Biochemist: The target is a BOD1/SHG1 domain-containing protein from Caenorhabditis: MIVSQRNCHTENKRMSGSLVDERSIVAKVDMELKKGGTFDKLRKKATEHIKESELLQRIEKETLQKVDEIMESFSNISKEEIQRKLREYISSNHQMRNDINRQTRIELDKSWVQDTLKEEIEEKVTKQLEDMV

The starting minibinder is: EEEEEEEEEEEEFEKALDKFIDAAIDRMEGGGDAEEALQKLLAMFLALALFPQFRKFIKKLYKALRKPKKK

Computed backbone of the complex, before any changes:
């Protein structure tokens, strides 16, 4: 009985059900999209859109206000101490991180992004799967 | 593997955070022109947040292409 109708296989040559294929193919497609410029194109356009949003302006304003507060609260504070206090403030600001992630998801859900990625990813994944046979 | 890539992305995030912090302080100390540098560093920070979302999207599409078709 022919188990694989596309290729004649010996038992030693068959690659059946390897989960390693997923990780390998995803990594290769990710690298190909980065080398081909697709990632950079999407990154630049999403960055331009997020820079125009109120989120970025709000984050900048809140951060500068915090620097002002630190400088008013501590006389003769060194730059290194300001850096440390500001880093602690930003690191504990989970709302800022969550807002950035949400805005990024909004950009990725736009139709021009989805259509471009679908076509390129389908092509590259299919090619990788064919190359592994 | 994935844990190593996550650690590298976290290191890049921490580097971008340090640059953002430096730009914010420099603006307050040096005056006027740090705003564009701060906006650029914030834009780089936001762009680096795209990395994990991009890989998740590739994984979703890979799994869709590998699923057996249902009728």
């Amino acid at each position: 009985m022919i188990v694989s109708q596309r290729n004649c296989h010996t038992e030693n040559k068959r690659m059946s059900g390897s989960l390693v294929d997923e990780r390998s193919i995803v990594a290769k497609v990710d690298m190909e999209l980065k080398k081909g410029g697709t990632f950079d194109k999407l990154r630049k356009k999403a960055t331009e859109h997020i820079k125009e949003s109120e989120l970025l302006q709000r984050i900048e304003k809140e951060t500068l206000q915090k620097v002002d507060e630190i400088m008013e609260s501590f006389s003769n504070i060194s730059k290194e101490e300001i850096q440390r206090k500001l880093r602690e403030y930003i690191s504990s600001n989970h709302q800022m991180r969550n807002d950035i992630n949400r805005q990024t998801r909004i950009e990725l859900d736009k139709s021009w992004v989805q259509d471009t990625l679908k076509e390129e990813i389908e092509e590259k994944v299919t090619k990788q799967l064919e190359d592994m046979v | 593997e994935e844990e190593e890539e996550e650690e590298e992305e976290e290191e890049e995030f921490e580097k971008a955070l340090d640059k953002f912090i430096d730009a914010a302080i420099d603006r307050m100390e040096g005056g006027g022109d740090a705003e564009e540098a701060l906006q650029k560093l914030l834009a780089m920070f936001l762009a680096l947040a795209l990395f994990p979302q991009f890989r998740k999207f590739i994984k979703k599409l890979y799994k869709a292409l590998r699923k057996p078709k249902k009728k």

Every structure and binding outcome here is a prediction, with no experiment behind it.

In the first round, does predicted binding survive F13Y + D18Y + F20W + L50E intact?

Structural biologist: No, it weakens, and no reliable pose emerges. In the parent, Phe13, Phe20 and Leu50 pack against the target, while Asp18 pairs with target Arg87. Removing that salt bridge and putting a charge beside target Leu108 could both hurt.

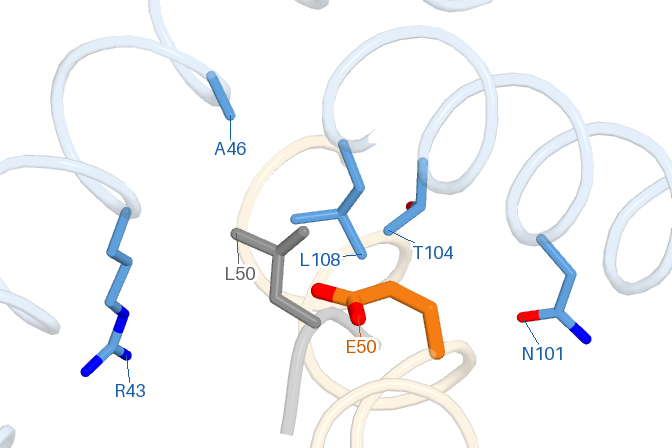
L50E near target Arg43 and Leu108, overlaid on the parent's pose, with the old side chain gray, the new orange and target residues blue. Dashes in these pictures mark polar contacts in a single prediction; the description keeps to bonds found in a majority of the models.

Biochemist: What happens to binding in the A43R + F45Y variant?

Structural biologist: It is predicted to stay put, so the parent stands. Binder Tyr45 keeps phenylalanine's contact with target Ile100 and adds a hydrogen bond to Asn101. Binder position 43 only grazes the target either way.

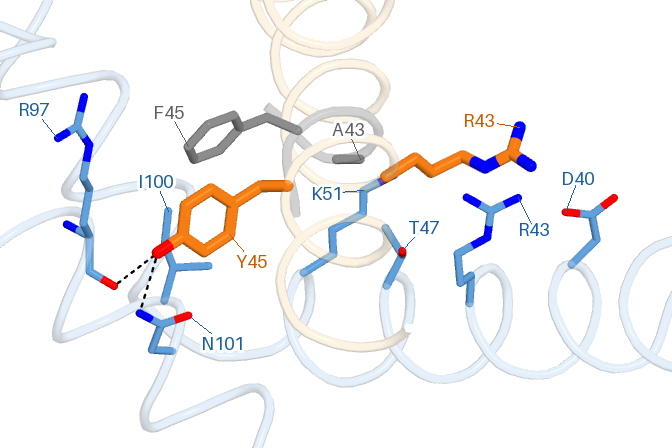
F45Y and A43R with target Thr47, Ile100 and Asn101.

Biochemist: So if I introduce R27W + L42A + Y62D + R66Q, does binding go down?

Structural biologist: Yes, predicted binding drops, leaving the placement uncertain. The parent's Leu42 rests on target Leu56, and its Tyr62 on Ile25, Val125 and Leu129. Alanine and aspartate would probably cover those greasy surfaces poorly.

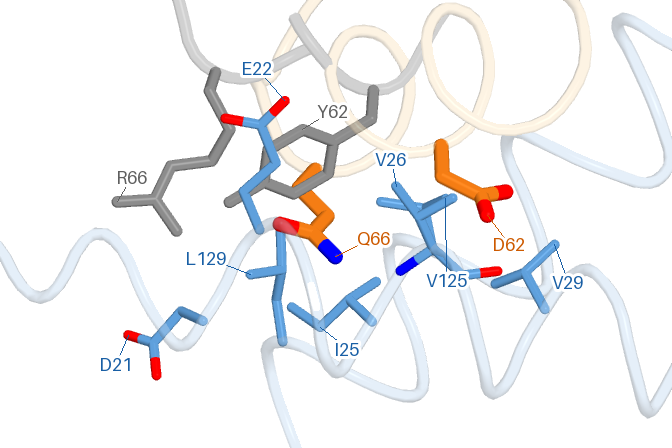
Y62D and R66Q overlaid on the parent's pose, near target Ile25, Val125 and Leu129.

Biochemist: Does the binder bind better with L46V + R55F?

Structural biologist: Yes, better in the model, and this becomes the parent. Binder Val46 retains leucine's contact with target Ile50. Binder Arg55 paired with target Asp30 but sat near positively charged Lys34; phenylalanine instead packs against Val26 and Asp30. Trading mixed electrostatics for packing may help, though neither change appears alone.

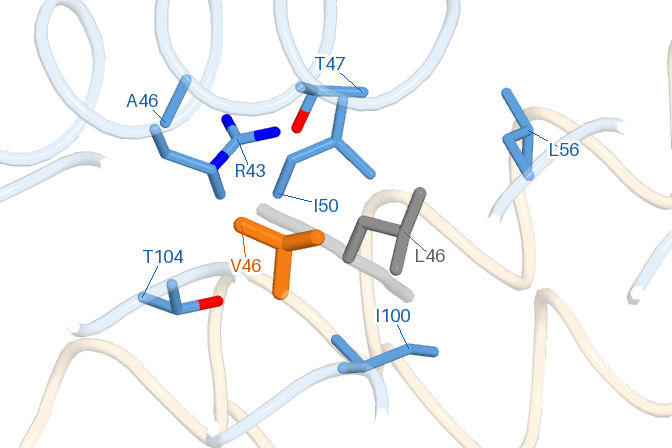
L46V with target Arg43, Ile50 and Thr104.

Biochemist: Is E2M + L38Y + F45S + L50Y harmful or helpful to the complex?

Structural biologist: Very harmful, by prediction, with no dependable pose. The parent's Phe45 lies against target Ile90, Met96 and Ile100, and serine lacks the ring that tyrosine preserved. Tyrosines might also crowd the sites of binder Leu38 and Leu50.

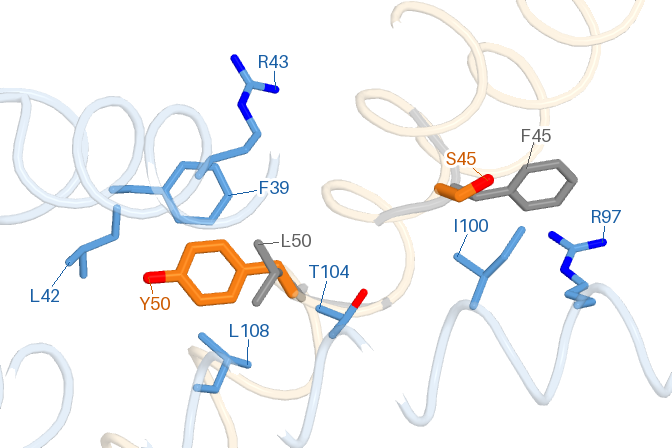
L50Y and F45S with target Phe39, Ile100 and Leu108.

Biochemist: Gain, loss or no change from I58Y + Y62R?

Structural biologist: A large predicted loss, again without a trustworthy pose. The parent's Ile58 nestles among target Val26, Val29, Leu33 and Ile121, where tyrosine may be too bulky. Arginine, like aspartate earlier, brings charge to binder Tyr62's largely nonpolar site.

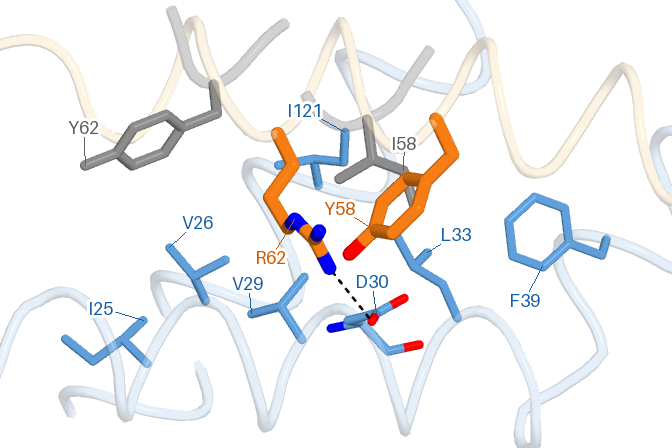
I58Y and Y62R with target Ile25, Val26, Val29 and Ile121.

Biochemist: Does binding survive E1D + D18H intact?

Structural biologist: No, it is expected to weaken. The binder's first residue makes no lasting contact either way. Its His18 merely brushes target Arg87, so losing aspartate's salt bridge is the likelier cause, although some packing elsewhere also goes.

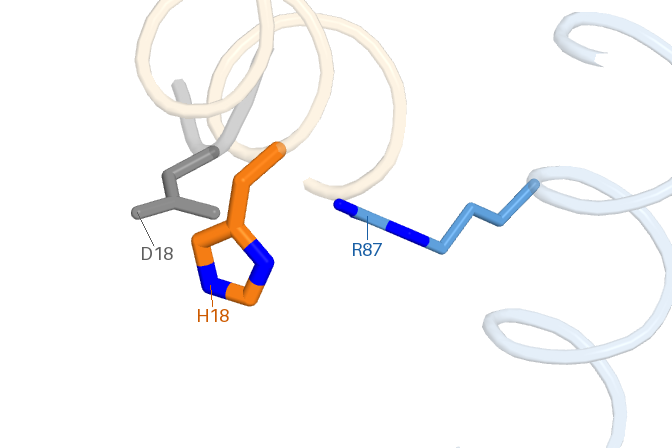
D18H beside target Arg87.

Biochemist: What happens with E2Y + L17P + L42Y + A43L?

Structural biologist: Predicted binding falls sharply, and no convincing pose remains. The parent's Leu17 packs against target Arg87 and Ile90 from the first helix, which proline would probably disrupt. Tyrosine may also fit poorly where binder Leu42 meets target Leu56 and Ile59.

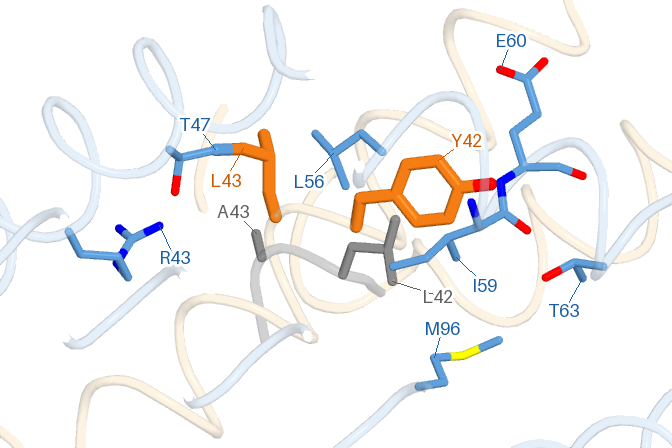
L42Y and A43L with target Thr47, Leu56 and Ile59.

Biochemist: If I introduce I21F + I25V, does binding go down?

Structural biologist: Yes, the model has it dropping. Binder position 21 moves from target Gln83, Leu86 and Arg87 to Ile90 and Met96, while position 25 leaves Met71 and Lys79 and reaches Leu86. Both stay hydrophobic, so their shapes may seat the first helix less well.

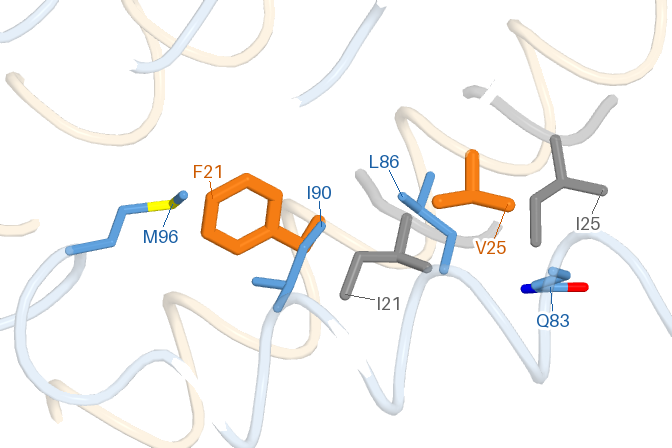
I21F and I25V near target Gln83, Leu86, Ile90 and Met96, with the parent overlaid on the new pose.

Biochemist: Is binding better with F54M + L65K?

Structural biologist: Yes, predicted binding improves, and both carry forward. Flexible binder Met54 keeps the ring's contacts with target Leu33, Phe39 and Leu117, adding Lys34. Binder Lys65 exchanges packing on target Glu122 and Val125 for a hydrogen bond to Thr126. The pose also shifts, restoring binder Asp26's salt bridge to target Lys79, so the cause is hard to localize.

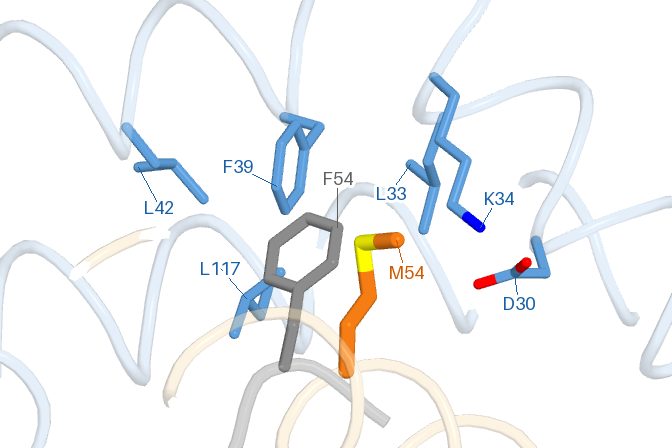
F54M with target Leu33, Lys34, Phe39 and Leu117.

Biochemist: Is K63S + K67L harmful or helpful?

Structural biologist: Neither; it is predicted to be roughly neutral, and the parent stays. Binder position 63 only skims target Glu22, and 67 makes no steady contact, before or after.

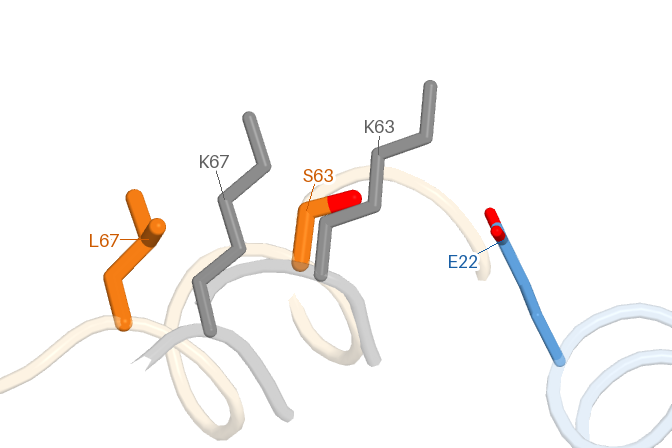
K63S and K67L with target Glu22.

Biochemist: Gain, loss or no change from L61K + R66Y?

Structural biologist: A large computed loss. Binder Leu61 packed against target Lys118 and Ile121, and binder Arg66 against Leu129; neither replacement holds a contact. Lysine plausibly suits neither that isoleucine nor another lysine.

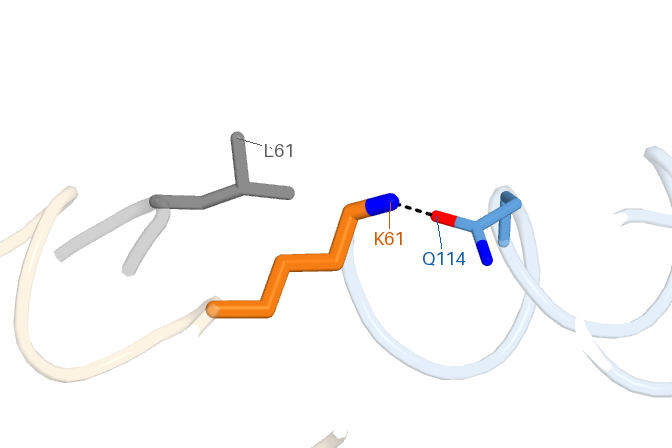
L61K with target Gln114, the parent overlaid on the new pose.

Biochemist: Does binding survive D22N + E35M + F51T + K70L intact?

Structural biologist: Yes, and it improves in the prediction, giving a new parent. Binder Glu35 sat near the like-charged target Glu60; methionine packs against Leu56, Gln57 and Glu60, with a backbone hydrogen bond to Glu60. Relieved repulsion is a plausible contributor, though not isolated. In the binder, Asn22 keeps the hydrogen bond to target Gln83, Thr51 largely gives up target Lys34 and Phe39, and position 70 stays free.

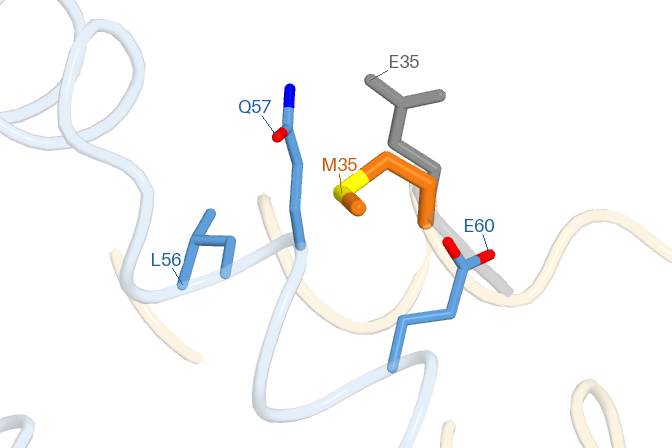
E35M with target Leu56, Gln57 and Glu60.

Biochemist: What happens in the D26P + L38I variant?

Structural biologist: Predicted binding goes down. Binder Ile38 keeps leucine's partners, target Leu56, Ile59 and Glu60. Binder Pro26 forfeits the salt bridge to target Lys79 and may distort its helix, making it the stronger suspect.

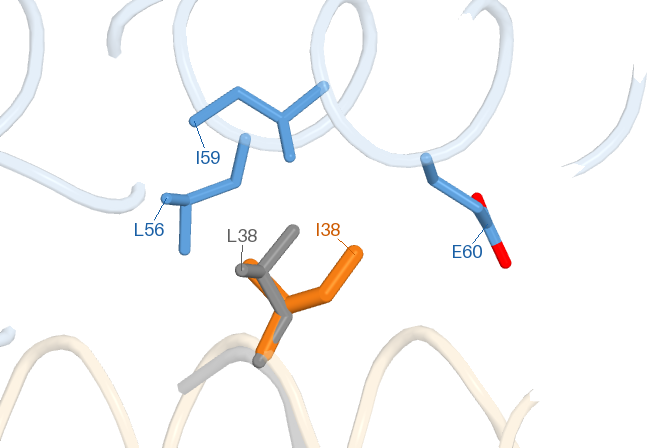
L38I with target Leu56, Ile59 and Glu60.

Biochemist: If I introduce T51Y + Y62W, does binding go down?

Structural biologist: Yes, it is predicted to drop. Binder Tyr51 packs against target Lys34 and Phe39, while binder Trp62 extends to target Leu129 and Met132. However, binder Met54 loses Lys34 and Phe39, so the larger rings may displace useful packing.

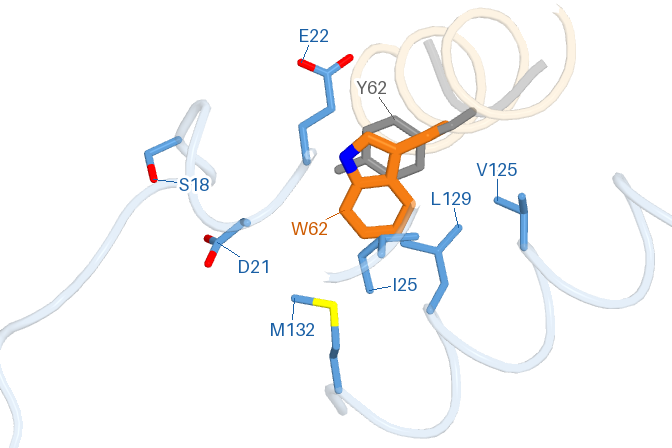
Y62W with target Glu22, Ile25, Leu129 and Met132.

Biochemist: Is binding better with M28V + M44T?

Structural biologist: Yes, better by prediction, and both are kept. Binder Val28 holds target Leu64 and Val67 but loses Asp68, while binder position 44 remains out of contact. Elsewhere, binder Glu14 pairs with target Arg87, and binder Glu5 with target Lys34, albeit near Asp30. The changed residues' own contacts do not explain the gain.

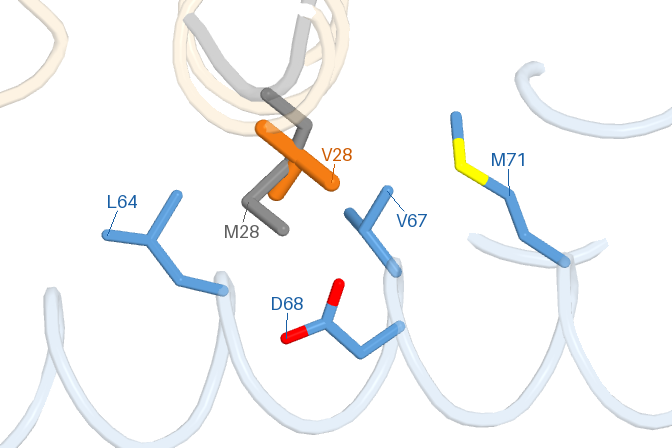
M28V with target Leu64, Val67, Asp68 and Met71.

Biochemist: Which design is best overall?

Structural biologist: That last one, with a confident modelled interface and far better predicted binding than the start: EEEEEEEEEEEEFEKALDKFINAAIDRVEGGGDAMEALQKLLATFVALALTPQMFKFIKKLYKAKRKPKLK

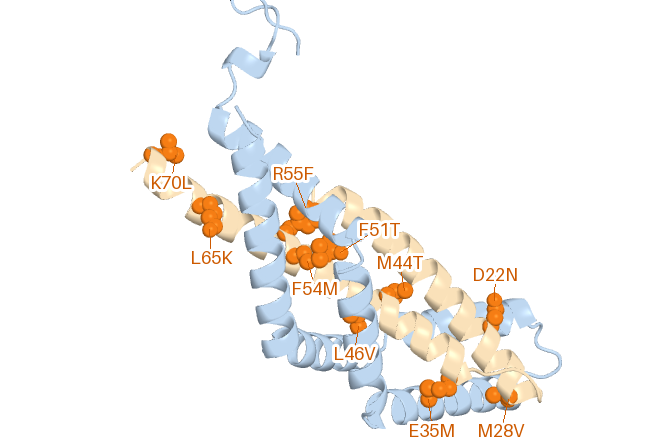
The final complex, with the target pale blue, the binder pale orange and side chains differing from the start as orange spheres.

Biochemist: What does this target want from a binder?

Structural biologist: The predictions favor hydrophobic packing along both binder helices, although grouped changes leave individual preferences tentative. On the first, Leu17, Ile21, Ile25 and Val28 supply aliphatic side chains for the target surface spanning Leu64, Val67, Leu86 and Ile90. Acidic binder residues at 18 and 26 complement target Arg87 and Lys79, and Asn22 hydrogen-bonds to Gln83.

On the second, they favor an uncharged residue at 35 beside target Glu60, leucines at 38, 42 and 50, and a ring at 45 against target Ile100. Binder Met54, Phe55, Ile58, Leu61 and Tyr62 cover the target's nonpolar stretch around Ile25, Val26, Leu33, Leu117 and Ile121.

They disfavor helical prolines, charges at binder positions 50, 61 and 62, and bigger rings at packed positions such as 21, 58 and 62.